Nanobody variants against a Rhodococcus DUF3263 protein

How does a binder cover a surface where greasy and charged side chains lie side by side? This site on the DUF3263 domain-containing protein from Rhodococcus mixes leucine, isoleucine, methionine and alanine with lysine and arginine along its helices, beside a largely polar loop. Burying nonpolar surface is generally favorable, but taking water away from a charge is costly unless a partner replaces it.

The target sequence is: MDLHEKDMLAFARTWQPYGGNDDQILPEFGISEPTFYQRVLALLARPRTVGLGDEERKALITFCMAKLREYGYPQRDRPGMTRQRAIRHS

The starting binder, a nanobody of 118 residues, is: EVQLVESGGGLVQPGGSLTLSCAASGSISRSDILAWYRQAPGKKRELVAGIMGGDITDYADSVKGRFTISRDNAKNSVYLQMNSLRAEDTAVYYCAVMDLDTDDYTHWGQGTLVTVSS

Computed backbone of the complex, before any changes:
């Protein structure tokens, strides 16, 4: 796990007990909240996540899934779904 | 390429139960989140339930305690057990796979209609 990935995981671990710190994600990592939580989930899906007990890993996965539910799973480049979103923003 | 086929929808009375099934034909080895979404007429599509790994689950508040998502890896399938159905559960239900290795696509089924009406 590289340094950037370690920083994202550490941020998620630090703020999960407080419901997150979503306003700081873009300043700290230069990515959107949905992208951040998707990437943290990808790290947690790896067979061996360094320094993480099974109970904390499960809690973080549940937390990230709930965040992605709140923000919406990515919905683009699919017929019909993209049109609805584009109409509302135009 | 993954293809998803939903089944099990139908007409059911309030308080009734249904089990939705989603069969995948193809590899989902890179994706760890399987989900059910629903879309009622005139409303935005919403997440109903998601499952990651063996049994790590998440549910929308409106369905907690009534719906259960489960996965059968041997059959390459995901299920949604729906109990205590209400009129507001009437929607087209979609199975979806989130690919955690890419930002661009979620694979979707064609949907199965659930109508809750007396």
């Amino acid at each position: 796990m590289d340094l950037h990935e370690k920083d994202m995981l550490a941020f998620a671990r630090t703020w999960q007990p407080y419901g997150g710190n979503d306003d700081q994600i873009l300043p700290e990592f230069g990515i959107s909240e949905p992208t951040f939580y998707q990437r943290v989930l990808a790290l947690l899906a790896r067979p061996r996540t360094v320094g993480l007990g099974d109970e904390e890993r499960k809690a973080l996965i549940t937390f990230c899934m709930a965040k992605l539910r709140e923000y919406g799973y990515p919905q683009r480049d699919r017929p019909g779904m993209t049109r609805q979103r584009a109409i509302r923003h135009s | 390429e993954v293809q998803l086929v939903e089944s099990g929808g139908g007409l059911v009375q309030p308080g009734g139960s249904l089990t939705l099934s989603c069969a995948a034909s193809g590899s989902i080895s890179r994706s760890d989140i399987l989900a059910w979404y629903r879309q009622a007429p005139g409303k935005k599509r919403e997440l109903v339930a998601g499952i990651m790994g063996g049994d790590i689950t998440d549910y929308a508040d409106s369905v907690k305690g009534r719906f259960t998502i489960s996965r059968d890896n041997a059959k390459n399938s995901v299920y949604l057990q729906m109990n205590s159905l209400r009129a507001e559960d009437t929607a087209v239900y979609y199975c979806a796979v989130m690919d955690l290795d890419t930002d661009d696509y979620t694979h979707w089924g064609q949907g199965t209609l659930v109508t809750v009406s007396s």

Every structure and change in binding described here is computed, not measured. Numbering runs sequentially along each chain rather than by an antibody scheme. Each step mutates the baseline, the best binder so far, and is compared with it; mutations carry forward only where stated.

What does Ile56→Gln do to binding, given that this CDR2 isoleucine rests against target Lys58 and Ile61? Nothing notable: predicted binding holds steady, and the baseline stays. In a shifted pose, glutamine keeps both contacts and hydrogen-bonds to target Thr62, while binder Leu100 reaches target Gln38. The new bond may just repay the cost of partly burying an amide.

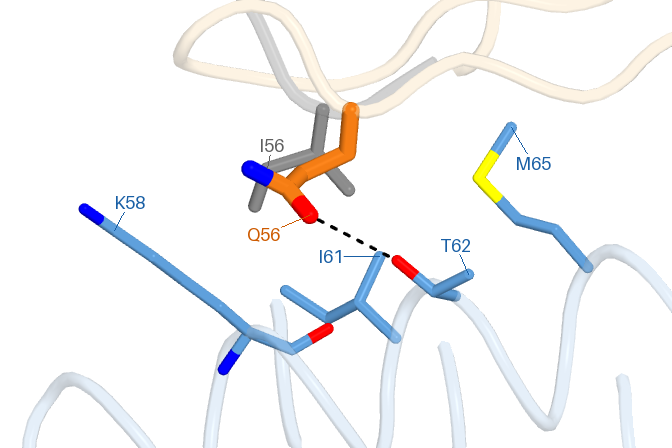
Ile56→Gln is shown with the old side chain in gray, the new one in orange, and target Lys58, Ile61, Thr62 and Met65 in blue. Throughout, dashed lines are the polar contacts of just the one model drawn; some don't hold up in repeat predictions, and the text doesn't count them.

How does Ile56→Leu + Asp58→Tyr + Tyr59→Trp affect affinity? In CDR2, Ile56 touches target Lys58 and Ile61, Asp58 lies against target Met65 and Ala66 and salt-bridges to Arg69, and Tyr59 grazes that arginine. Predicted affinity decreases. No reliable pose emerges; losing the salt bridge is a plausible cause, but no mutation can be singled out.

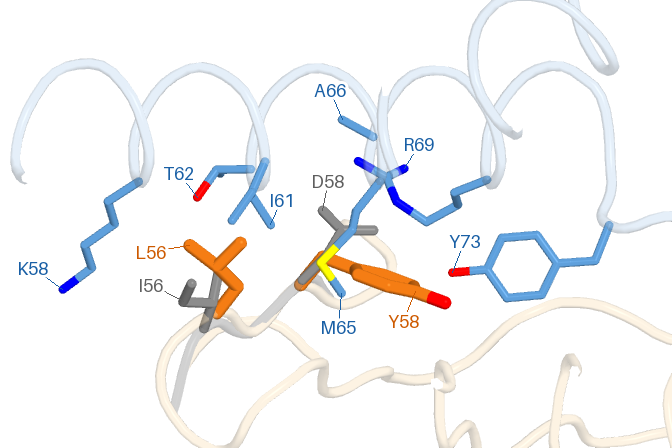
Asp58→Tyr and Ile56→Leu are overlaid on the baseline pose, with target Lys58, Ile61, Met65 and Arg69.

How well is the target recognised after Asp58→Ile + Tyr59→His + Leu100→Ile? Binder Asp58 meets target Met65, Ala66 and Arg69, binder Tyr59 skims the same arginine, and Leu100 in CDR3 covers target Leu41 and Ala42. Recognition is predicted to suffer. The pose is uncertain, and either the missing charge or the altered branching at position 100 could contribute.

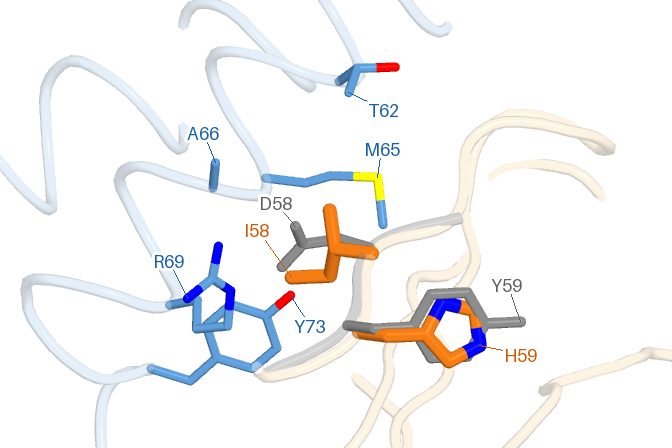
Asp58→Ile and Tyr59→His are overlaid on the baseline pose, with target Met65, Ala66 and Arg69.

Does binding survive Ile33→Val, which shortens a CDR1 side chain lying against target Met65? Yes, and predicted binding improves greatly, making this the baseline. The binder shifts and Val33 meets target Tyr73. Framework Lys64 moves away from the like charge of target Arg69, and framework Trp108 leaves target Gln75. Removing a single carbon probably lets the whole binding face settle more comfortably.

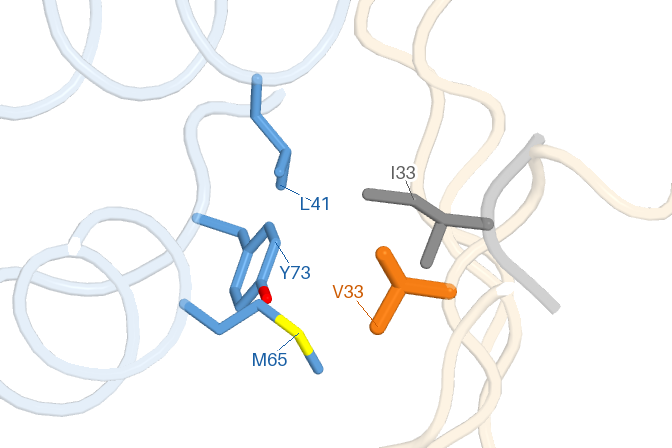
Ile33→Val is shown with target Leu41, Met65 and Tyr73.

Would ordering Leu100→Gln give a better binder? The leucine covers target Leu41 and Ala42, and its backbone hydrogen-bonds to target Gln38. No, the prediction is a worse binder. Glutamine keeps only the contact with target Leu41, suggesting that this nonpolar helical patch prefers a hydrocarbon to an amide.

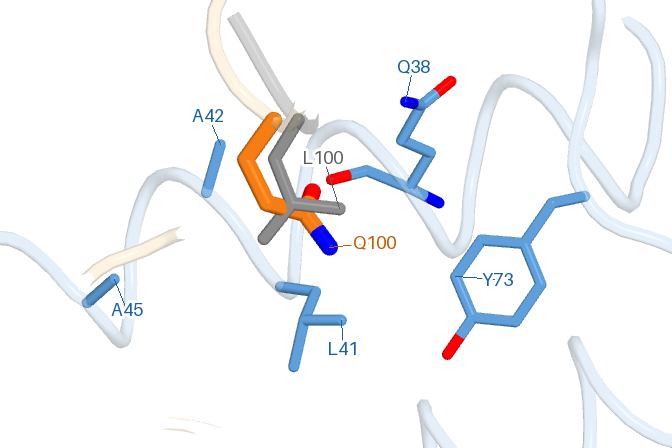
Leu100→Gln is shown with target Gln38, Leu41 and Ala42.

What does Val33→Ile + Asp55→Leu + Met98→Leu do to binding? Binder Val33 and Met98, the latter in CDR3, touch target Tyr73, while Asp55 in CDR2 salt-bridges to target Lys58. Modelled binding weakens sharply, with no dependable pose. Restoring isoleucine reverses an earlier gain and probably explains part of the drop, though the lost charge or the less flexible side chain at 98 may add to it.

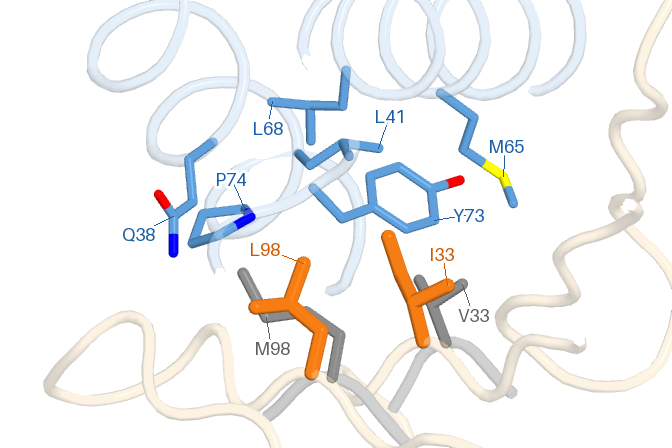
Val33→Ile and Met98→Leu are shown with target Leu41, Met65 and Tyr73.

What is the effect on affinity of Ile56→Phe + Thr57→Asn + Leu100→Trp? Binder Ile56 contacts target Lys58 and Ile61, its neighbour Thr57 brushes target Thr62, and binder Leu100 engages target Gln38, Leu41 and Ala42. Computed affinity falls steeply. The binder cannot be placed with confidence, but aromatic rings may be too bulky where smaller aliphatic groups fit.

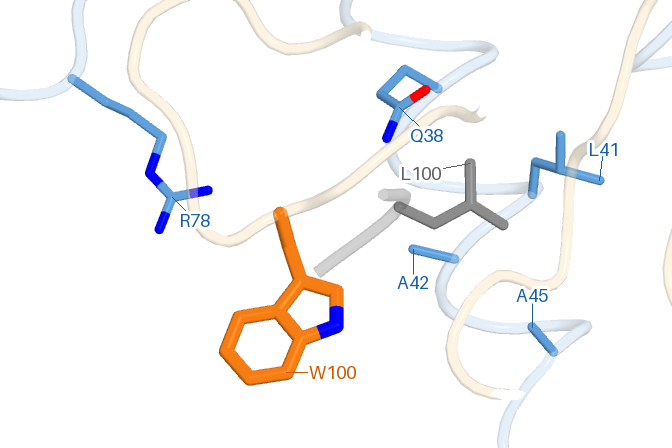
Leu100→Trp is overlaid on the baseline pose, with target Gln38, Leu41, Ala42 and Ala45.

How does recognition respond to Asp104→Gly, where the CDR3 aspartate lies against target Arg78 in a salt bridge? Predicted recognition improves, and Gly104 joins the baseline. The pose shifts, and the glycine backbone hydrogen-bonds to the backbone of target Arg76. Glycine's flexibility may allow a main-chain pairing worth more than the salt bridge it replaces.

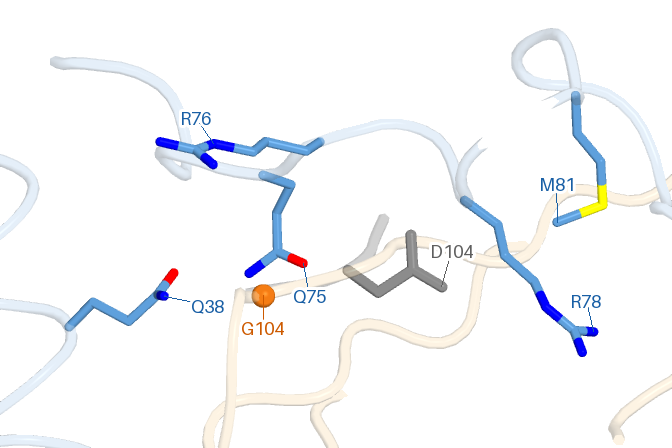
Asp104→Gly is shown with target Gln75, Arg76 and Arg78.

Does binding survive Tyr105→Lys intact? This CDR3 tyrosine lies along target Arg76, Asp77, Arg78 and Pro79, with a backbone hydrogen bond to target Gln75. No, binding is predicted to weaken greatly. There is no trustworthy pose to inspect, but a positive charge is likely to be unwelcome beside the target's arginines.

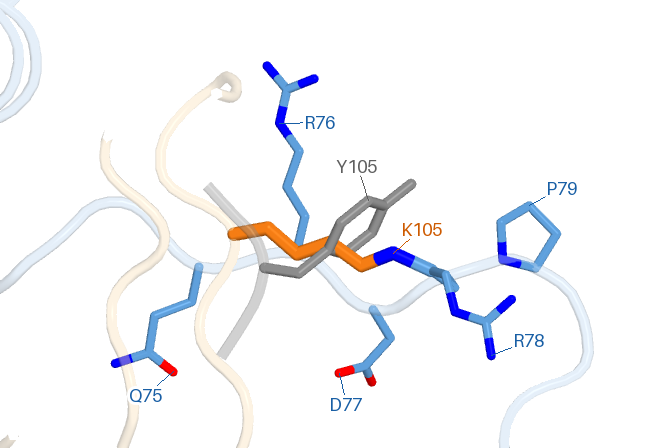
Tyr105→Lys is shown with the target loop from Gln75 to Pro79.

Would Met98→Asp + Leu100→Ile + Tyr105→Phe make a better binder? Binder Met98 touches target Tyr73 and Gln75; binder Leu100 touches target Gln38, Leu41, Ala42 and Tyr73; and binder Tyr105 follows the target loop from Gln75 to Pro79. No, a much worse one is expected. The pose is unresolved. Burying a charge at position 98 could be costly, though the other mutations may share the blame.

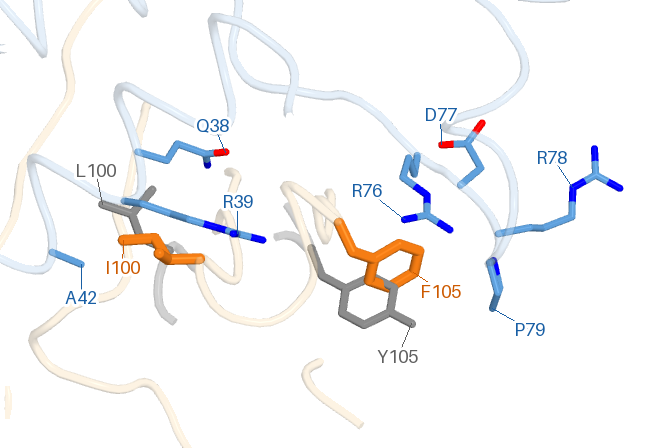
Tyr105→Phe and Leu100→Ile are shown with target Gln38, Ala42, Arg76 and Arg78.

What does Gly53→Met + Thr102→Ile + Tyr105→Thr do to binding? Gly53 in CDR2 and Thr102 in CDR3 have no lasting target contact, whereas binder Tyr105 lines the target loop from Gln75 to Pro79. Predicted binding strengthens, and all three enter the baseline. In a shifted pose, binder Met53 takes over target Ala45 from binder Met52. The new Ile102 grazes target Arg39, and the new Thr105 only skims the loop. Added nonpolar contact may help, but the credit cannot be divided. The ring at 105 appears dispensable in this setting.

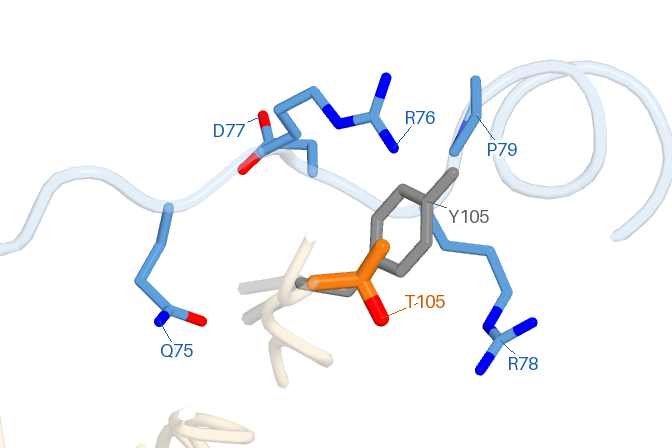
Tyr105→Thr is shown with the target loop from Gln75 to Pro79.

How does Ser31→Asn + Val33→Gly + Asp99→Pro affect affinity? In CDR1, Ser31 brushes target Ala45 and Val33 rests on target Tyr73; in CDR3, the Asp99 backbone hydrogen-bonds to target Gln75. Predicted affinity decreases greatly. The binder shifts: its Asn31 meets target Ala45, its Gly33 has no stable contact, and its Pro99 backbone bonds to target Gln38. Binder Met52 trades target Ile61 for Tyr73, binder Met53 gains target Leu41 and Leu44, and binder Met98 loses target Gln75. The new contacts apparently cannot offset the missing valine or a stiffened CDR3.

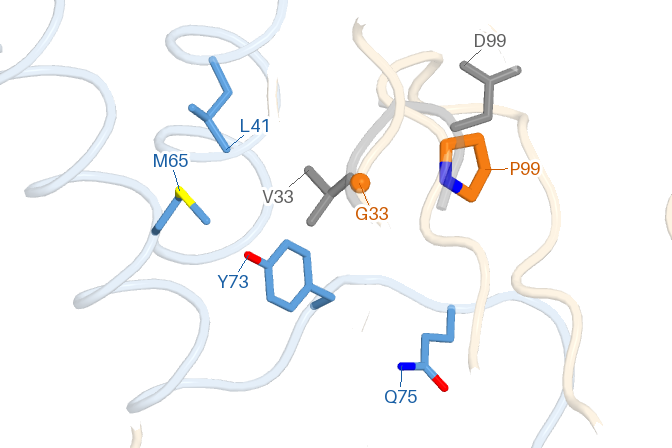
Val33→Gly and Asp99→Pro are shown with target Leu41, Met65, Tyr73 and Gln75.

What happens to recognition with Asp58→Ser + Tyr59→Phe + Ile102→Val? Binder Asp58 touches target Met65 and salt-bridges to target Arg69, the binder's Tyr59 backbone bonds to that arginine, and binder Ile102 grazes target Arg39. Modelled recognition suffers badly, and no clear pose results. Serine cannot replace the negative charge, a likely cause that this combination does not isolate.

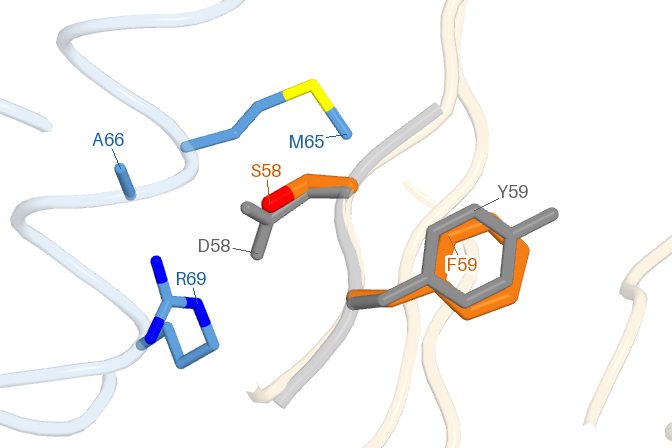
Asp58→Ser and Tyr59→Phe are shown with target Met65, Ala66 and Arg69.

Does binding survive Ile102→Gln intact, when the isoleucine only just reaches target Arg39? No, predicted binding weakens greatly. Glutamine brushes target Arg76 and the pose shifts, with binder Met52 exchanging target Ile61 for Ala45 and binder Met98 leaving target Gln75. The slight contacts at 102 do not explain so large a loss; an effect on loop shape is possible.

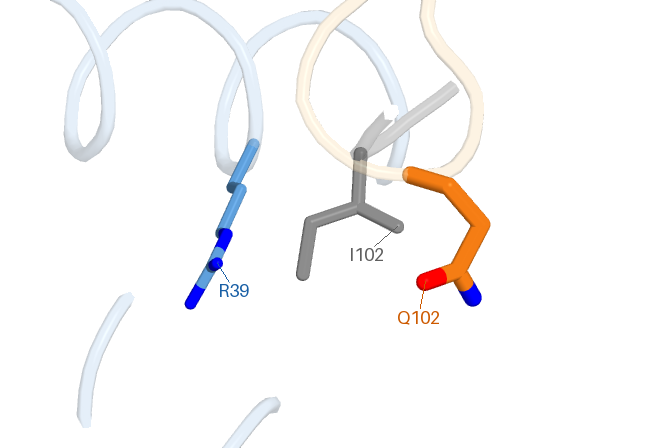
Ile102→Gln is shown with target Arg39.

Would ordering Gly50→Val + Asp58→Met + Thr106→Arg give a better binder? In CDR2, Gly50 skims target Met65, while Asp58 touches it and pairs with target Arg69. In CDR3, Thr106 contacts and hydrogen-bonds to target Gln75 and pairs backbones with target Arg76. No, the prediction is a far worse binder, with no reliable pose. Removing an acid and adding a base near target arginines probably hurts, as might crowding at 50.

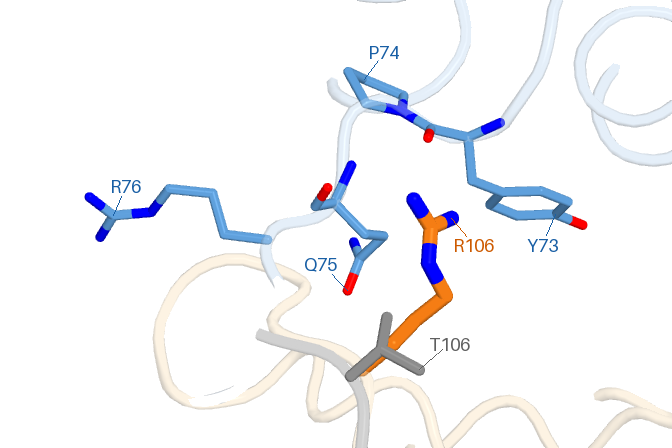
Thr106→Arg is overlaid on the baseline pose, with target Tyr73, Pro74, Gln75 and Arg76.

What does Ile56→Val do to binding, with the isoleucine still against target Lys58 and Ile61? Predicted binding holds steady, and the baseline stays. Valine keeps both contacts, while binder Met52 moves from target Ile61 to Ala45. The extra carbon at 56 seems to matter little.

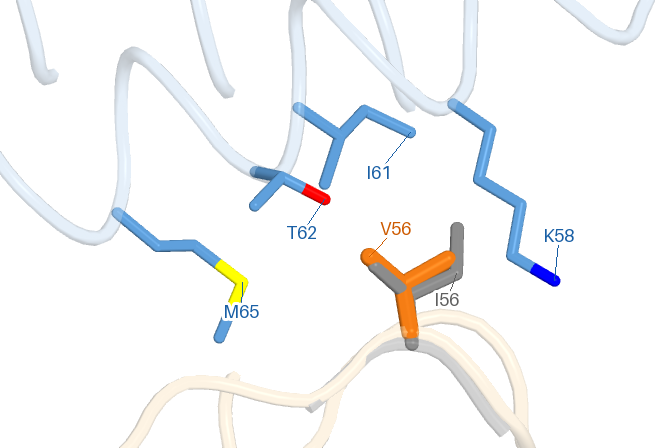
Ile56→Val is shown with target Lys58, Ile61, Thr62 and Met65.

The best design in the series carries Ile33→Val + Gly53→Met + Thr102→Ile + Asp104→Gly + Tyr105→Thr. It is predicted to bind far better than the start, and its interface is modelled with confidence.

Its sequence is: EVQLVESGGGLVQPGGSLTLSCAASGSISRSDVLAWYRQAPGKKRELVAGIMMGDITDYADSVKGRFTISRDNAKNSVYLQMNSLRAEDTAVYYCAVMDLDIDGTTHWGQGTLVTVSS

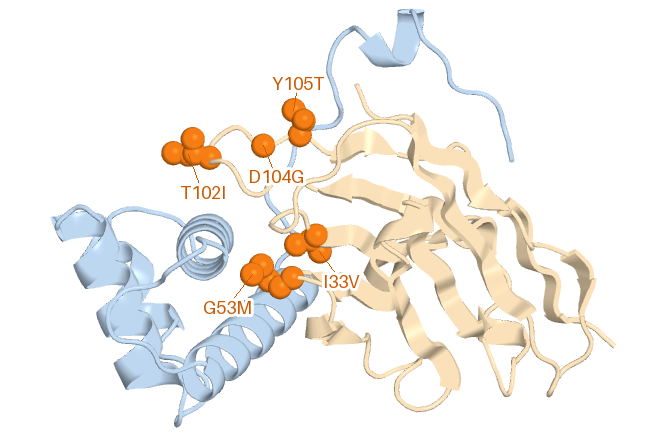
The whole final complex is shown with the target in pale blue, the binder in pale orange, and side chains that differ from the start as orange spheres.

What, then, does this target want? Over its helices and Tyr73, the predictions favor nonpolar binder side chains of moderate size: valine at 33 against target Tyr73, leucine at 100 over target Leu41 and Ala42, and methionines at 52, 53 and 98. Only the valine and leucine are supported by single mutations. Binder position 56 is more tolerant, accepting isoleucine, valine or glutamine, while 102 prefers isoleucine to glutamine for unclear reasons.

On the polar side, the predictions favor aspartate at binder position 58, facing target Arg69; every variant lacking it fares worse, although each has other mutations too. Along target Gln75 and Arg76, they favor backbone hydrogen bonds from binder Asp99, Asp103, Gly104 and Thr106, with glycine preferred at 104 even over a salt bridge. They argue against lysine at 105 and glutamine at 100 and, less directly, against arginine at 106, glycine at 33, a charge at 98 and large rings at 56 and 100.